# Fitting a minibinder to a bacterial surface, side chain by side chain

A proline sits on a surface loop, its ring next to strands lined with tyrosine, valine and alanine. This patch belongs to our target, a putative collagen-binding domain-containing protein from Cohnella ginsengisoli, and facing it is a helical minibinder of 70 residues. All structures and binding effects here are inferred by computation, not observed in an experiment.

Target sequence: MRHLKALIESRPYLSLAPAQELLASNLTGASYRVAARGDGYAYIYCPSGLYVEADGDVIPASSVEASWYDPRTGARTPAGIRDASGKLRYDAPSSGRGCDWVLTLEWTD

Starting binder: MEPFKFKSEKELDKAIEEAAKFVAENFGMSFEDAKKKIRKQVEEFMKEYNPPEEQLYNFLKLIILSLNIQ

Computed backbone of the complex, before any changes:
Amino acid sequence: MRHLKALIESRPYLSLAPAQELLASNLTGASYRVAARGDGYAYIYCPSGLYVEADGDVIPASSVEASWYDPRTGARTPAGIRDASGKLRYDAPSSGRGCDWVLTLEWTD
Amino acid sequence: MEPFKFKSEKELDKAIEEAAKFVAENFGMSFEDAKKKIRKQVEEFMKEYNPPEEQLYNFLKLIILSLNIQ
């Protein structure tokens, strides 16, 4: 295998595609969710927490694993593994001013 | 940080350049390559979803944060 650092540096960082179709519903104004995805994963940015309602029918797998990424600390908190069907609600660990979160969704076929 | 609205193409260009500078300084990508890729992602988001203009800032933020999640 090639040198891992060189491989990481040669990867096309910034290869995510916008993916608002992953949102079964959205919020407005300062709470608007933005979503992007790659192969087998997605990130949904929540500027002040609250919740995400994901469309499980959009996910190309039978199940999805979720976690909350804390931009303040870099920590990930598991949010469960669920069937990828219908509306999937995830509540952020905290909400309000200064409480941004990223919901991470991961799946395999 | 206060909501940022893109009032002109020049304001959008400045935001993209600031993000590209951050990527170039921290992730080993050339400024021009980062700028080109970020602009493409932002343009796709605008074209496909016609979002409220202020949400372009949050989309840029998601792009930058995603580099630390991977």

The proline is target Pro18. The binder's second helix runs along its loop, while the third crosses the neighbouring strands. Each design is built from and compared with the parent sequence, meaning the best one so far.

## Design 1: p.Gln55Phe/p.Gln70Tyr

What happens when two glutamines become aromatic?

Result: A large predicted loss. In the parent sequence, binder Gln55 hydrogen-bonds to the backbone of target Gly29, and binder Gln70 to target Tyr41. The variant cannot be placed reliably on the target, so neither replacement can be singled out.

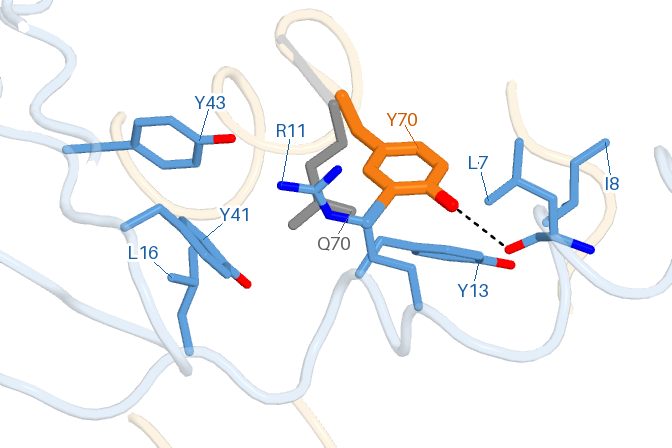
The p.Gln70Tyr replacement, with the old side chain in gray, the new one in orange and target residues, including Tyr41 and Tyr43, in blue. Only one of the repeated predictions is pictured each time, with dashes for its possible hydrogen bonds; the description keeps to bonds found in a majority of the models.

## Design 2: p.Gln70Leu

Can leucine serve at the binder's C-terminus?

Result: The replacement is predicted to be damaging. Leucine rests against target Arg11, giving up glutamine's contacts with target Tyr41 and Tyr43. Its side chain cannot hydrogen-bond, so the missing bond to Tyr41 is a plausible cause.

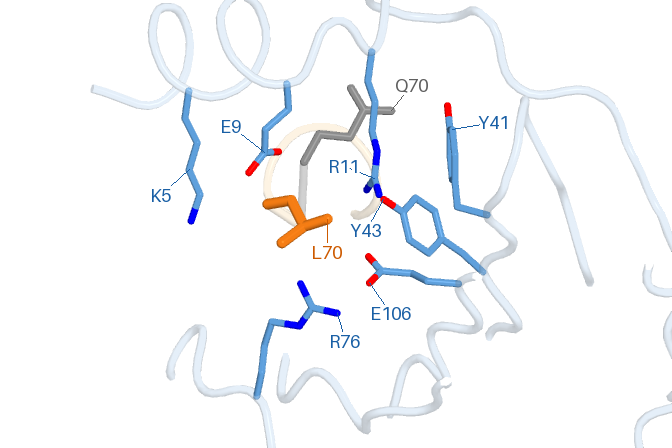
The p.Gln70Leu replacement with target Arg11, Tyr41 and Tyr43.

## Design 3: p.Pro3Tyr/p.Asn68Gln

What about a change near each end of the chain?

Result: A predicted gain, and both replacements enter the parent sequence. Binder position 3 has no lasting target contact before or after. Binder Asn68 grazes target Tyr69, and the longer glutamine also brushes target Arg76. Elsewhere, binder Leu65 picks up target Val102. These small shifts do not reveal which replacement helps.

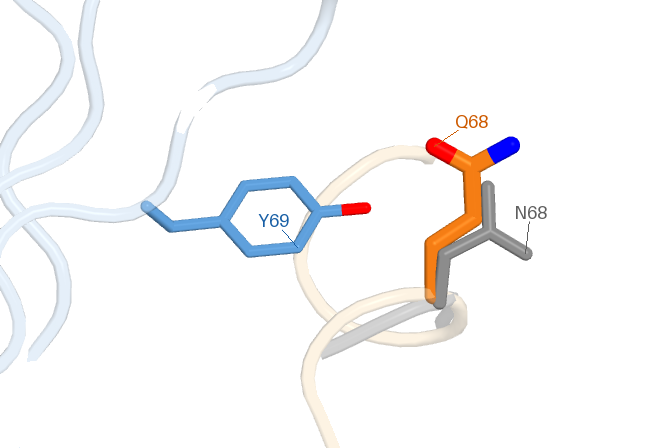
The p.Asn68Gln replacement beside target Tyr69.

## Design 4: p.Ile69Leu

Does it matter where a side chain branches?

Result: Leucine brings a predicted loss. Both isomers nestle among target Tyr43, Tyr69, Val102 and Thr104, with a backbone hydrogen bond to target Arg76. Binder Gln68 even adds a hydrogen bond to target Tyr69. The contacts leave the loss unexplained, though isoleucine's shape may fit better.

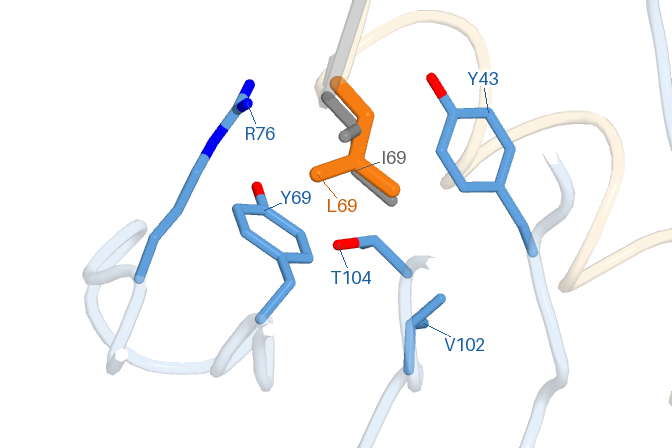
The p.Ile69Leu replacement among target Tyr43, Tyr69, Val102 and Thr104.

## Design 5: p.Tyr49Arg/p.Ser66Val

How do arginine in the second helix and valine in the third fare together?

Result: They are predicted to be severely damaging. Binder Tyr49 originally lies along target Pro18, Ala19 and Gln20, hydrogen-bonding to the target's Gln20 backbone and Glu21. Binder Ser66 meets target Leu16 and Tyr43. No dependable binding arrangement emerges for the variant; losing the ring, crowding the serine's position or both could be responsible.

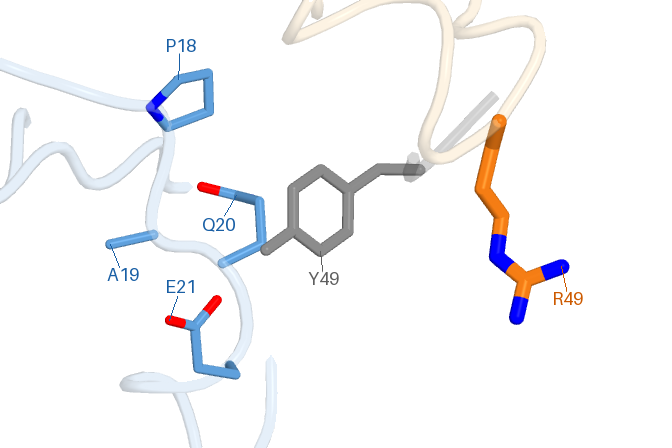
The p.Tyr49Arg replacement with target Pro18, Gln20 and Glu21.

## Design 6: p.Met29Phe/p.Leu62Ala

What if one nonpolar side chain grows while another shrinks?

Result: This is a predicted loss. Binder Leu62 covers target Val34, Ala35, Tyr43 and Tyr45, whereas alanine only skims Val34 and Tyr45. At binder position 29, phenylalanine keeps target Leu14 but loses target Tyr13. Thinner packing may outweigh the new contacts of binder Tyr3 with target Pro71 and binder Phe59 with target Val34.

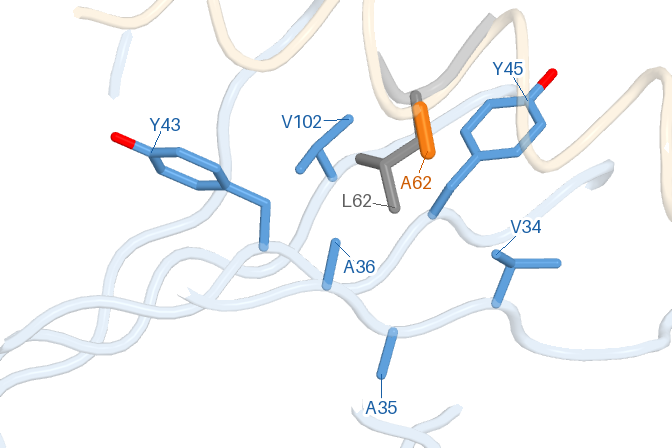
The p.Leu62Ala replacement over target Val34, Tyr43 and Tyr45.

## Design 7: p.Phe59Gln

Can an amide stand in for an aromatic ring?

Result: The predicted loss is large. Binder Phe59 leans on target Pro18, while glutamine makes only glancing contact with target Val34. Binder Gln41 also loses its hydrogen bond to the backbone of target Leu16. Aromatic faces pair well with proline rings, and a polar amide is probably a poor substitute.

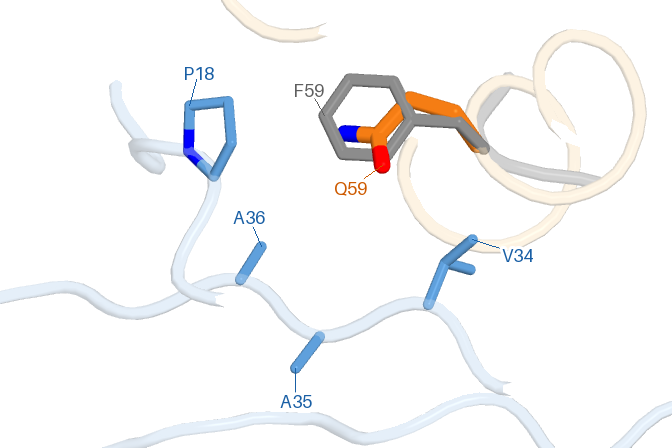
The p.Phe59Gln replacement near target Pro18, Val34 and Ala36.

## Design 8: p.Phe45Tyr/p.Asn58Phe

What do an extra hydroxyl and an extra ring do?

Result: The pair is predicted to be strongly damaging. In the parent sequence, binder Phe45 touches target Pro18, Gln20 and Val34, and binder Asn58 touches target Tyr45. Both replacements add bulk and might crowd the interface, but the variant's placement is too uncertain to tell.

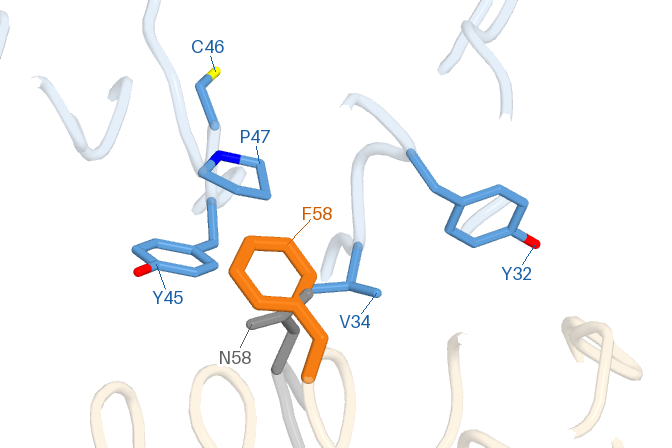
The p.Asn58Phe replacement, overlaid on the parent sequence's pose, with target Tyr32, Val34 and Tyr45.

## Design 9: p.Ala34Ser/p.Ile69Tyr

How does the binder respond to a new serine and a new tyrosine?

Result: With a predicted loss. Binder Ala34 only brushes target Leu14, while serine gains a backbone hydrogen bond to target Tyr13. The binder's new tyrosine keeps most of isoleucine's partners but trades packing against target Val102 for target Arg76. Leaving that nonpolar contact may be costly, although the two replacements are not separated.

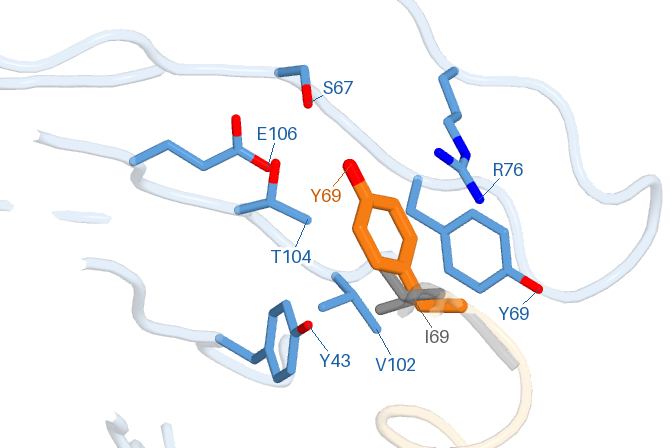
The p.Ile69Tyr replacement with target Tyr43, Tyr69, Arg76 and Val102.

## Design 10: p.Phe45Glu/p.Gln55Leu

What if one position gains a charge and another turns nonpolar?

Result: A large loss is predicted, and the variant has no trustworthy modelled position. Glutamate would put a charge beside nonpolar target Pro18 and Val34, and leucine cannot reproduce glutamine's hydrogen bond to target Gly29. Either could contribute.

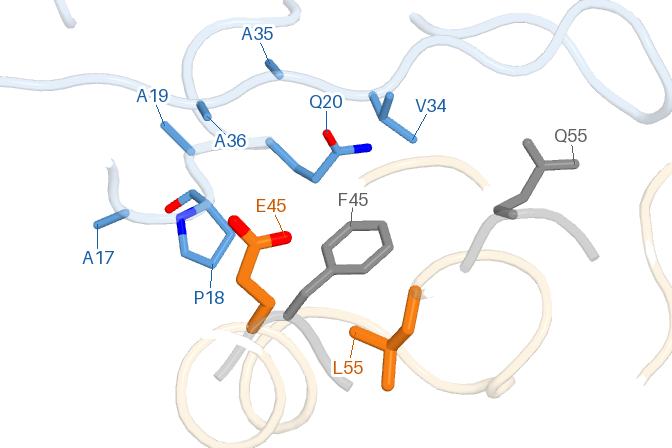
The p.Phe45Glu/p.Gln55Leu variant, overlaid on the parent sequence's pose, with target Pro18, Gln20 and Val34.

## Design 11: p.Met46Arg

What does arginine do in place of a methionine in the second helix?

Result: It is predicted to be advantageous and joins the parent sequence. Neither side chain holds a steady contact with the target, but binder Phe59 now reaches target Ala36. The benefit may be indirect, perhaps through how the helices settle together.

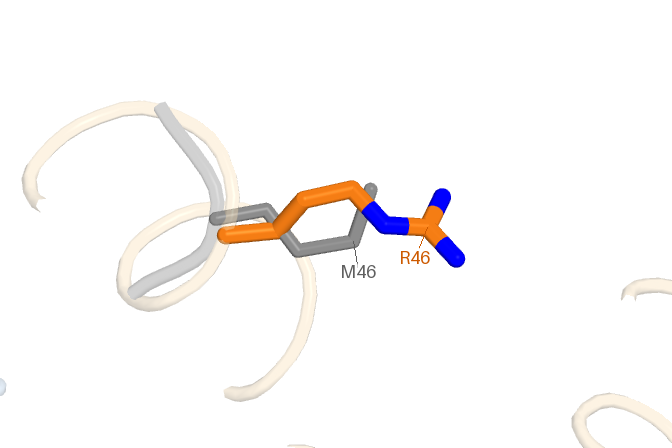
The p.Met46Arg replacement, with no target residue close enough to draw.

## Design 12: p.Asn26His

Does histidine in the first helix make a difference?

Result: It is predicted to be tolerated, with no clear change, and is not kept. Neither residue engages the target. Elsewhere, binder Lys61 gains a hydrogen bond to target Tyr45, while binder Met29 and Ile38 release target Leu14. Such shifts may roughly cancel.

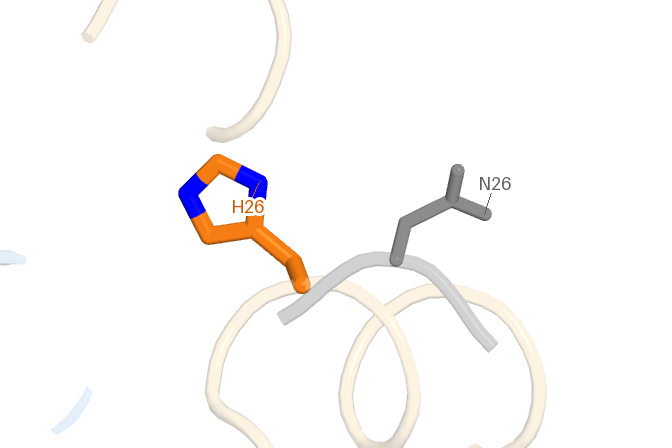
The p.Asn26His replacement, with the old binder overlaid on the new pose and no target residue close enough to draw.

## Design 13: p.Pro51Ala/p.Asn58Ala

What follows from trimming two residues to alanine?

Result: The pair is predicted to be tolerated, and the parent sequence stays as it is. Binder position 51 loses a faint contact with target Tyr32, and position 58 keeps target Val34 but leaves target Tyr45. Binder Pro52 also parts from Tyr32, and binder Gln55 from target Gly29, suggesting that this edge of the interface has some slack.

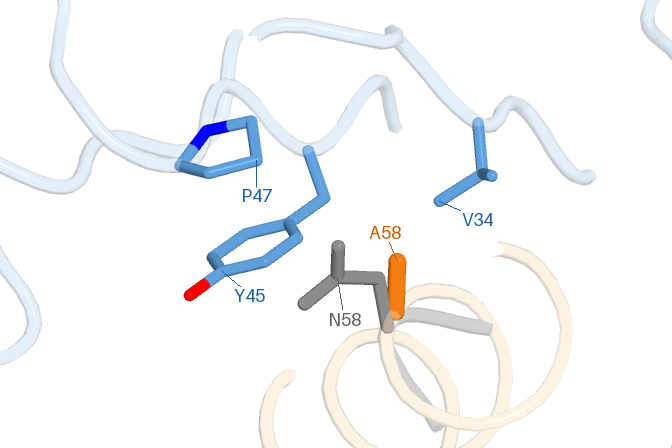
The p.Asn58Ala replacement beside target Val34, Tyr45 and Pro47.

## Design 14: p.Phe59Trp

How does a larger aromatic compare with phenylalanine?

Result: Tryptophan is predicted to be highly damaging. Both rings meet target Pro18, Val34 and Ala36. Binder Pro52 loses target Tyr32, but that also happens in the tolerated alanine design, so the contacts explain little. Taken with the glutamine result, this suggests that the site selects for size as well as nonpolar character.

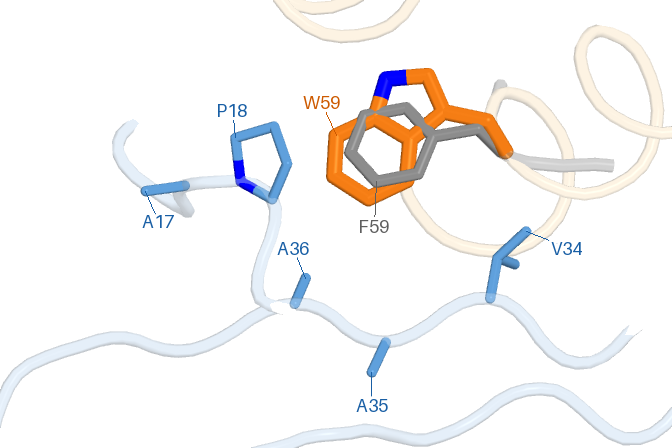
The p.Phe59Trp replacement with target Pro18, Val34 and Ala36.

## Design 15: p.Ser30Asn/p.Leu67Phe

What about enlarging a loop serine and a helix leucine?

Result: Neither a predicted gain nor a loss, and the pair is not carried forward. Binder position 30 has no persistent target contact either way. Binder Leu67 touches target Tyr13 and Leu14, while phenylalanine holds neither. Other contacts with those two residues fade as binder Lys37 picks up Tyr13, so this stretch of the target seems forgiving.

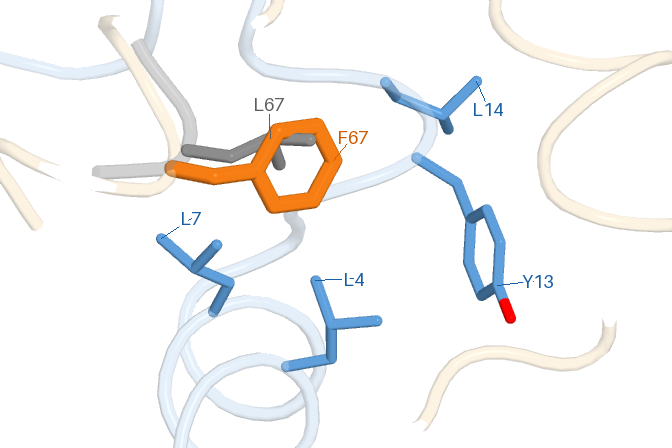
The p.Leu67Phe replacement near target Tyr13 and Leu14.

## Design 16: p.Tyr49Thr

Can a smaller hydroxyl-bearing residue do tyrosine's job?

Result: Threonine is predicted to be damaging. It only grazes target Gln20, giving up tyrosine's packing against target Pro18 and its hydrogen bonds to the target's Gln20 backbone and Glu21. The ring probably supplies both a packing surface and the reach those bonds need.

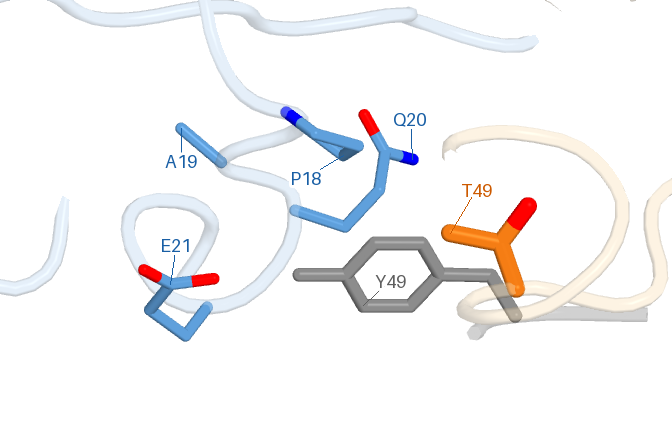
The p.Tyr49Thr replacement alongside target Pro18, Gln20 and Glu21.

## Design 17: p.Ser66Val

How does this valine behave on its own?

Result: It gives a predicted loss. Valine keeps serine's contact with target Tyr43 and adds target Leu16. However, binder Ile38 and Gln41 lose their packing against target Leu14, and binder Phe59 leaves target Ala36. The bulkier branched side chain may nudge the binder out of its preferred seat.

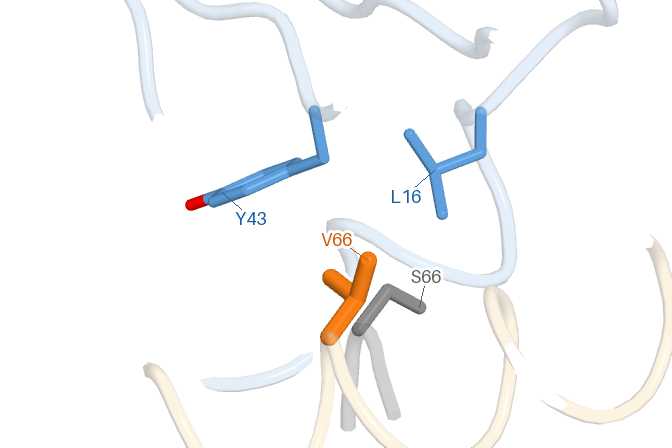
The p.Ser66Val replacement with target Leu16 and Tyr43.

## Design 18: p.Asn58Phe

What does phenylalanine at binder position 58 do alone?

Result: A large predicted loss. The ring keeps asparagine's partners, target Val34 and Tyr45, and adds target Ala30 and Pro47. Meanwhile, binder Pro52 leaves target Tyr32 and binder Phe59 leaves target Ala36. Since alanine is tolerated here as part of a pair, excess bulk is a plausible cause. This replacement could also be enough to account for the loss in design 8.

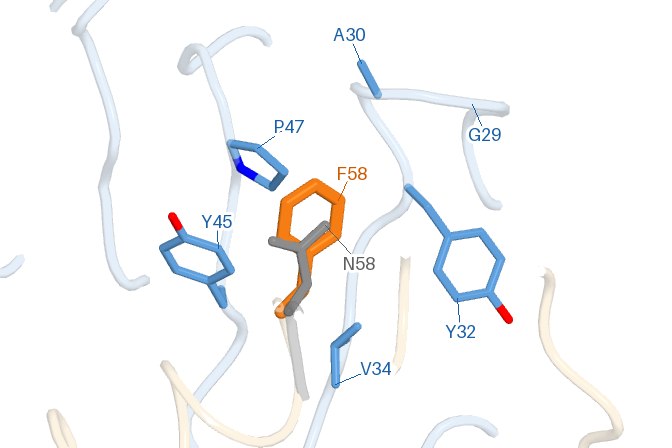
The p.Asn58Phe replacement among target Ala30, Val34, Tyr45 and Pro47.

## The resulting binder

The best design carries p.Pro3Tyr/p.Met46Arg/p.Asn68Gln, a predicted gain over the start with a confidently modelled interface. None of the three new side chains makes more than a light contact with the target.

Final sequence: MEYFKFKSEKELDKAIEEAAKFVAENFGMSFEDAKKKIRKQVEEFRKEYNPPEEQLYNFLKLIILSLQIQ

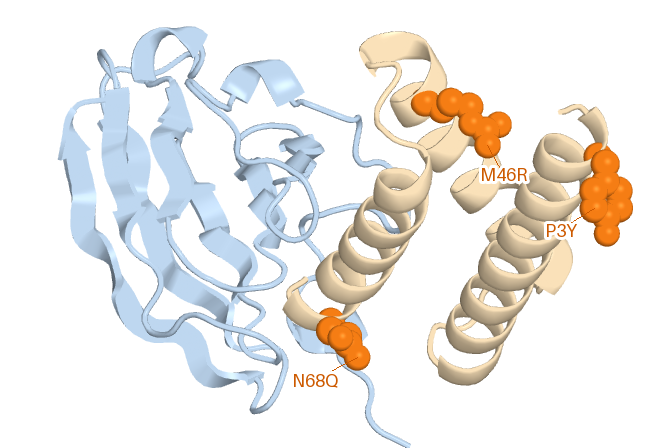
The whole final complex, with the target in pale blue, the binder in pale orange and the side chains that differ from the start as orange spheres.

## What this target wants from a binder

Around target Pro18, the predictions favor an aromatic cluster of binder Phe45, Tyr49 and Phe59. Position 59 does far better with phenylalanine than with glutamine or tryptophan, and position 49 appears to need tyrosine's ring and hydrogen-bonding reach. The case for Phe45 is less direct, because it changes only in pairs.

Across the target's strands, they favor aliphatic packing from binder Ile69 and probably Leu62, compact side chains at binder positions 58 and 66, and a terminal glutamine that can hydrogen-bond to target Tyr41. Individual contacts with target Tyr13, Leu14 and Tyr32 look more negotiable.

The predictions argue against making the aromatic cluster more polar or adding bulk at binder positions 58, 59 and 66, even when the larger side chain touches more of the target. They favor preserving that central fit and seeking gains at positions with little direct target contact.